# Minibinder variants against a bacterial SEL1-type TPR repeat protein

The site on this target, a bacterial TPR repeat protein of the SEL1 subfamily, poses a problem of mixed chemistry. Its largely helical surface sets aromatic and aliphatic side chains among serines and charged groups, so a binder has to cover nonpolar patches without stranding the polar atoms beside them. The starting design, a 76-residue minibinder, meets this surface mainly through its third helix. Every structure and effect on binding described here comes from computation, not experiment.

Target sequence: MAVEAMERAWNLETVPESSREAMAHAYLMAARAGRMEAMTNVALHLEHGDGIRQDVPEAMRWMRKAAGLGDDVAAFNLALCYEKGKGPSGRPNLRLAERWYRRSLALGFPPARANLATVLAKSPRGARMKEAIALFLADVRRGDLKNLRYVAECFELGRGVRKNLKRAIQLYKQAAEAGDAGAQCVLGWMCLGGVGGPVDLLGAFKWYQLSAKQGDASALYSLGGMYLDGEGAPKSKARAIQCFKKAAEQGHAKSMASLKALGVEV

Starting binder: MTALEALRRVLESSDLTEEERRALEILYRALATREGISFMEQHETFQYFREAKRASSPEEAKAILVEYALKFAESR

Each variant is built from the best design so far, the incumbent, and ranked against it. All mutations are in the binder.

## 1. R50I

R50, in helix 3, lies against target G225 and forms salt bridges with target D229 and E231. In silico, the R50I variant's affinity declines relative to the starting design, which remains the incumbent.

The variant has no reliable modelled pose. The lost salt bridges may matter, but so may the shape of isoleucine, whose β-branch puts bulk close to the helical backbone.

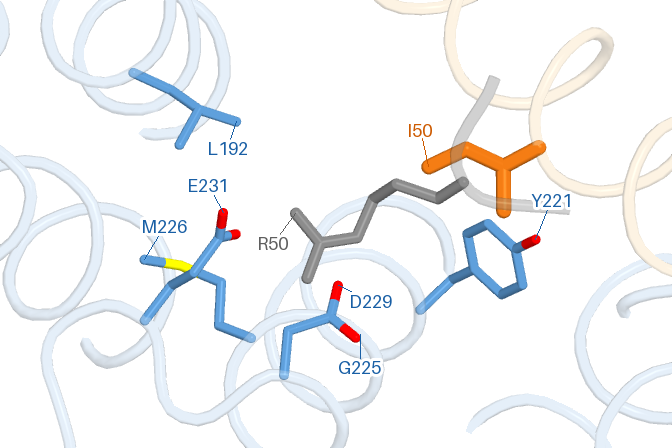
R50I near target G225, D229 and E231, with the old side chain in gray, the new one in orange and target residues in blue. Dashes in these pictures mark polar contacts in a single prediction; the description keeps to bonds found in a majority of the models.

## 2. F39L

F39, early in helix 3, sits among target E156, I169, Y172, V186, M190 and V195, and its backbone hydrogen-bonds to E156. Checked in silico, F39L looks like a downgrade, and F39 stays.

Leucine's contacts cannot be assigned with confidence. It is still hydrophobic, but probably fills this pocket less fully than a broad, flat ring.

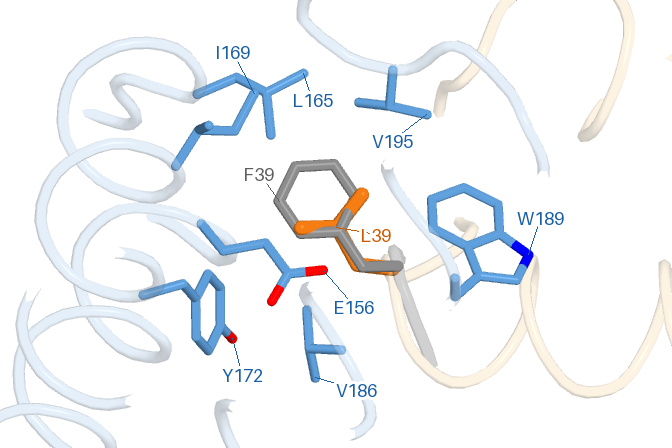
F39L among target E156, I169, Y172, V186 and V195.

## 3. Q42V

Q42, a turn further along, rests against target W189. Carrying Q42V, the binder is predicted to bind worse than the incumbent, and the mutation is dropped.

No dependable complex emerges. Valine may be too short to reach the tryptophan, and it gives up both the polar amide and some helix propensity.

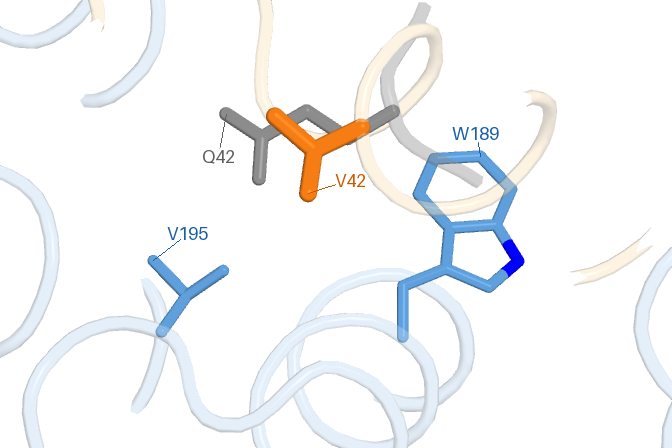
Q42V beside target W189 and V195.

## 4. Q47M

Q47, in the middle of helix 3, hydrogen-bonds to target S218 and S222, including the S218 backbone, and lies against target Y221 and K254. With Q47M, the modelled binder appears to hold the target less tightly, so Q47 is retained.

The variant's placement is uncertain. Methionine has similar reach but cannot reproduce the amide's hydrogen bonds, which likely leaves the serines poorly satisfied.

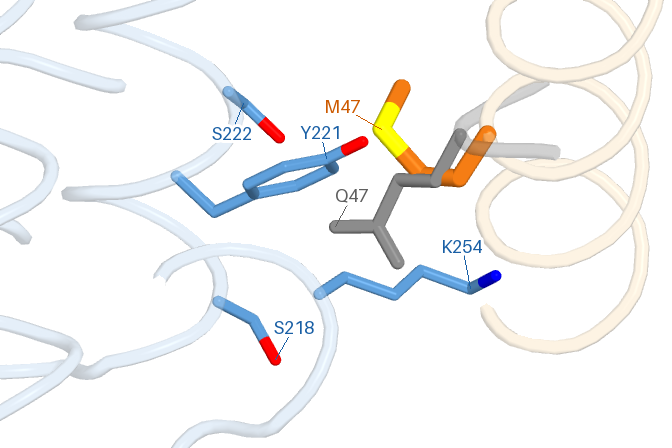
Q47M with target S218, Y221, S222 and K254.

## 5. F39M/H43V

F39 occupies its largely hydrophobic pocket, while H43, on the same helix face, contacts target W189 and Y208 and hydrogen-bonds to target Y208 and S222. The double variant's computed affinity falls below the incumbent's, and neither mutation is kept.

There is no trustworthy pose to inspect. Losing the phenyl ring or the histidine's hydrogen bonds could each be costly, and this trial cannot separate them.

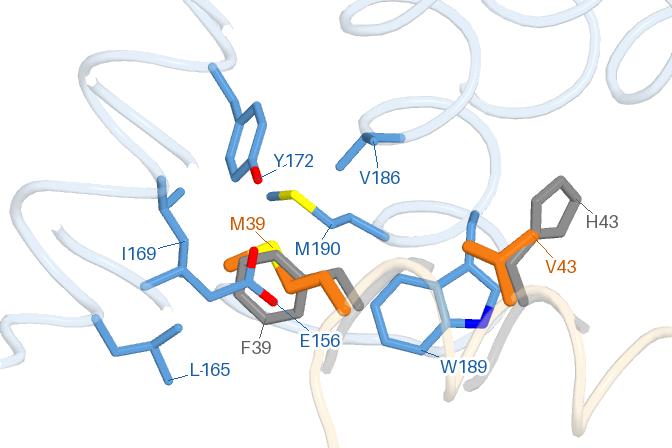
F39M/H43V with target Y172, V186, W189 and M190.

## 6. R54Y

R54, toward the far end of helix 3, forms a salt bridge with target D229. In silico, R54Y looks like a large upgrade, and it becomes the incumbent.

Y54 hydrogen-bonds to D229 and also lies against target L228. Elsewhere, binder K53 takes up a salt bridge with D229, and binder H43 gains contact with target S218. The likely benefit is that the ring adds nonpolar contact while the aspartate keeps both polar and charged partners.

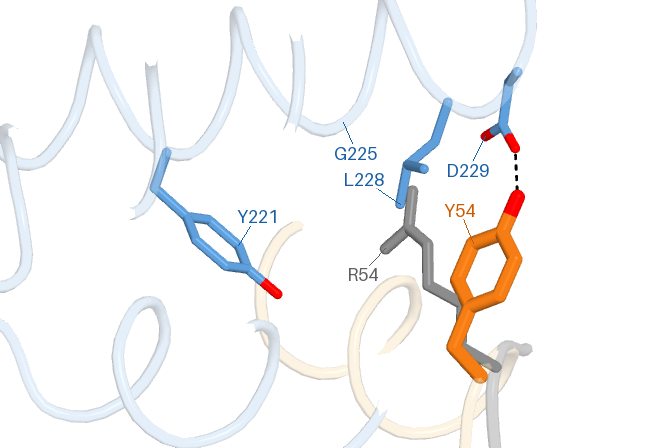
R54Y beside target L228 and D229.

## 7. F46H/Y68R

F46, in helix 3, leans on target W189, whereas Y68, in helix 4, has no persistent target contact. Carrying F46H/Y68R, the binder is predicted to bind better than the incumbent, and both mutations join R54Y.

H46 still meets W189, R68 makes no lasting contact, and binder H43 loses its contact with target S218. These changes do not explain the gain, and neither mutation can be credited alone.

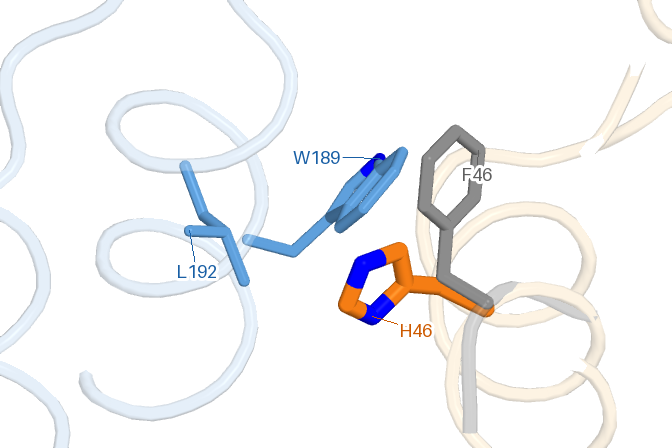
F46H beside target W189 and L192.

## 8. R34E/Q42M

In the incumbent, loop residue R34 hydrogen-bonds to the backbone of target G193, and Q42 both touches and hydrogen-bonds to target W189. With R34E/Q42M, the modelled binder appears to bind far less tightly, and the pair is discarded.

E34 has no stable contact with the target, and M42 keeps the packing against W189 without the hydrogen bond. Losing these polar links plausibly accounts for the drop, though each mutation's share is unknown.

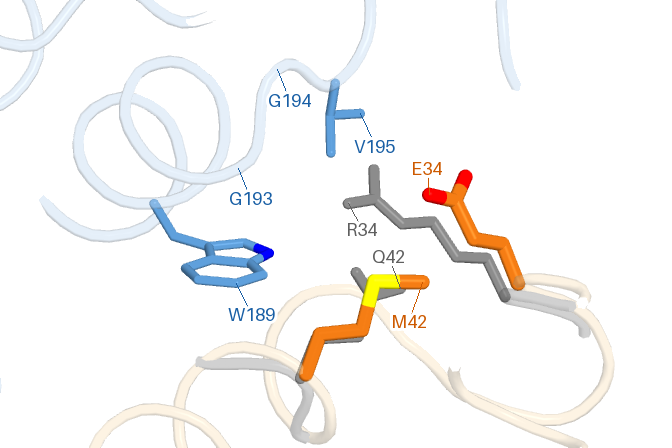
R34E/Q42M with target W189, G193, G194 and V195.

## 9. F39Q/Q47N

F39 fills the pocket around target V186 and M190, and Q47 bonds to target S218 and S222. In silico, this variant's affinity declines steeply, leaving the incumbent in place.

The bound geometry is unresolved. Glutamine would bring a polar group into a mostly nonpolar pocket, while asparagine keeps an amide but may fall short of the serines. Either or both could be responsible.

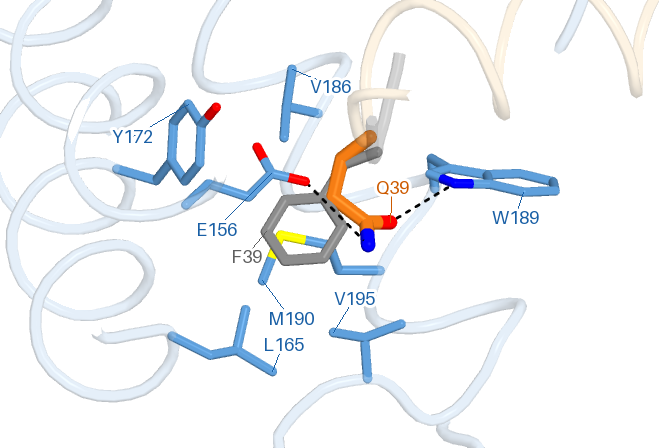
F39Q among target Y172, V186, M190 and V195.

## 10. F39L/Q47Y

The same positions change here, F39 in the pocket and Q47 at the target serines. Checked computationally, F39L/Q47Y looks like a large downgrade and is not carried forward.

The model gives no firm placement. F39L is already unfavorable alone in trial 2, and tyrosine may be too bulky for the serine site, but the incumbent has changed since then, so its added cost is unclear.

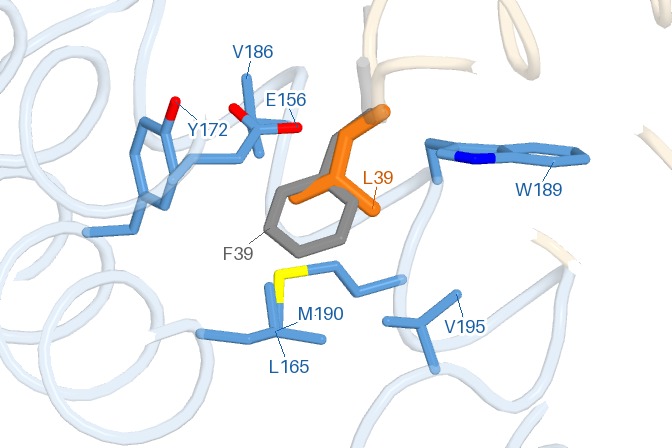
F39L with target E156, Y172, V186 and M190.

## 11. E44A

E44, in helix 3, only grazes target K254. Carrying E44A, the binder is expected to bind much like the incumbent, which therefore stands.

A44 has no lasting target contact, and binder E51 forms a salt bridge with K254. Position 44 seems peripheral, or else the new pairing offsets a small loss.

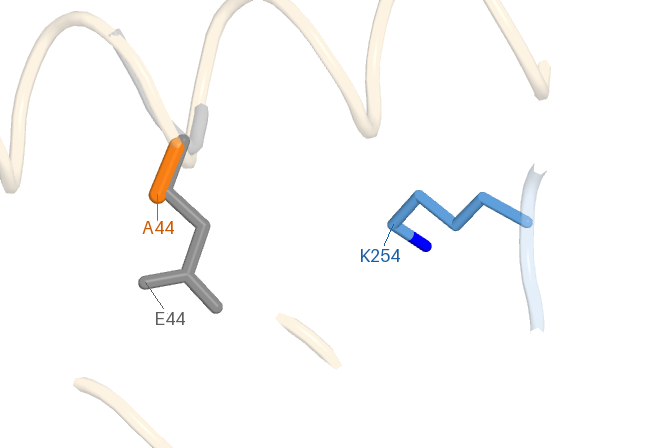
E44A near target K254.

## 12. R50G

R50 now hydrogen-bonds to the backbone of target G225 as well as lying against it, and still pairs with target D229 and E231. With R50G, predicted binding is far weaker, and the mutation is rejected.

No pose can be assigned reliably. Glycine removes the whole side chain and tends to destabilize helices, so both coverage of the target and binder rigidity probably suffer.

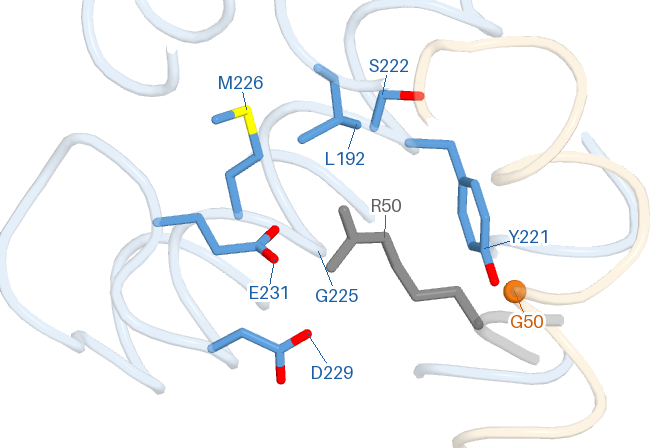
R50G, laid onto the earlier design's pose, near target G225, D229 and E231.

## 13. R50L

The same arginine is replaced, with its contacts to target G225, D229 and E231. In silico, the R50L variant's affinity improves over the incumbent's, and the mutation is carried forward.

L50 nestles against target Y221 and G225 with no salt bridges, so those are dispensable in this background. Leucine probably suits the surface left open by the target glycine while supporting the binder helix better than glycine or isoleucine. However, R50I is tested only on the starting design, so shape may not be the whole difference.

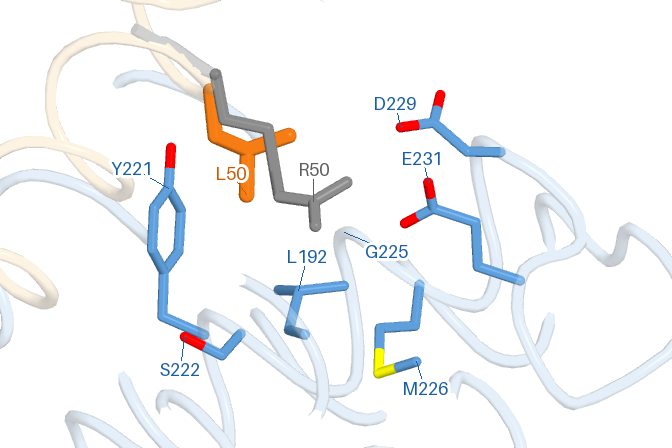
R50L with target Y221, G225, D229 and E231.

## 14. Y54M

Y54 contacts target L228 and hydrogen-bonds to target D229. Checked in silico, Y54M looks like a wash, and the incumbent keeps Y54.

M54 gives up the hydrogen bond but touches target L228, F244, S258 and L262. Broader packing appears to compensate for the lost polar contact.

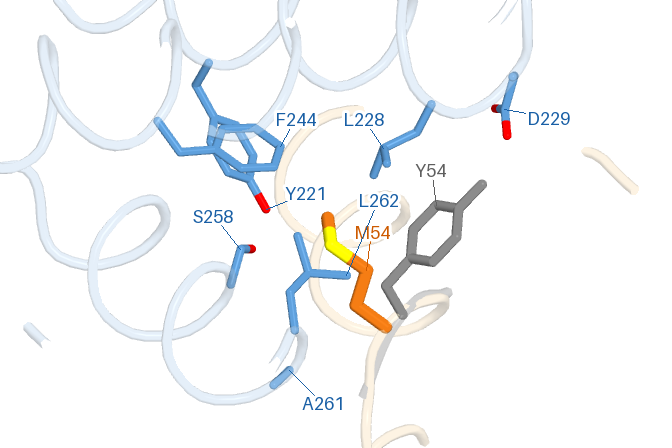
Y54M among target L228, D229, F244, S258 and L262.

## What this target wants from a binder

The best design in the series is F46H/R50L/R54Y/Y68R. Its predicted binding is far better than the starting design's, and its interface is modelled with confidence.

Final binder: MTALEALRRVLESSDLTEEERRALEILYRALATREGISFMEQHETHQYFLEAKYASSPEEAKAILVERALKFAESR

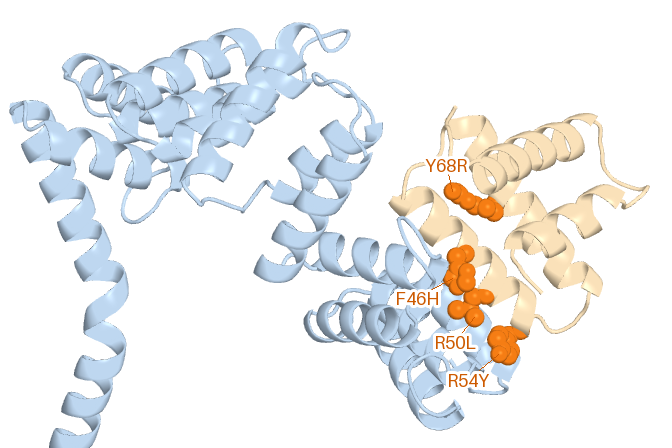
The whole final complex, with the target in pale blue, the binder in pale orange and side chains that differ from the start as orange spheres.

The predictions favor a helix that alternates nonpolar packing with well-placed hydrogen bonds. At one end, they favor aromatic F39 in the pocket lined by target I169, Y172, V186, M190 and V195. In the middle, binder Q42, H43 and H46 gather around target W189, H43 bonds to target Y208 and S222, and the Q47 amide reaches target S218 and S222. Binder R34 adds a bond to the target backbone. Evidence for positions 34, 43 and 46, as for the noncontacting position 68, comes only from paired mutations.

At the other end, the predictions favor uncharged packing over arginine: leucine at 50 against target Y221 and G225, and tyrosine or methionine at 54 against target L228. Binder K53 supplies the counter-charge for target D229 in the final design, and position 44 tolerates alanine.

They disfavor replacing the ring at 39, trading the glutamines at 42 and 47 for nonpolar side chains, and placing glycine or, at least in the starting background, isoleucine at 50.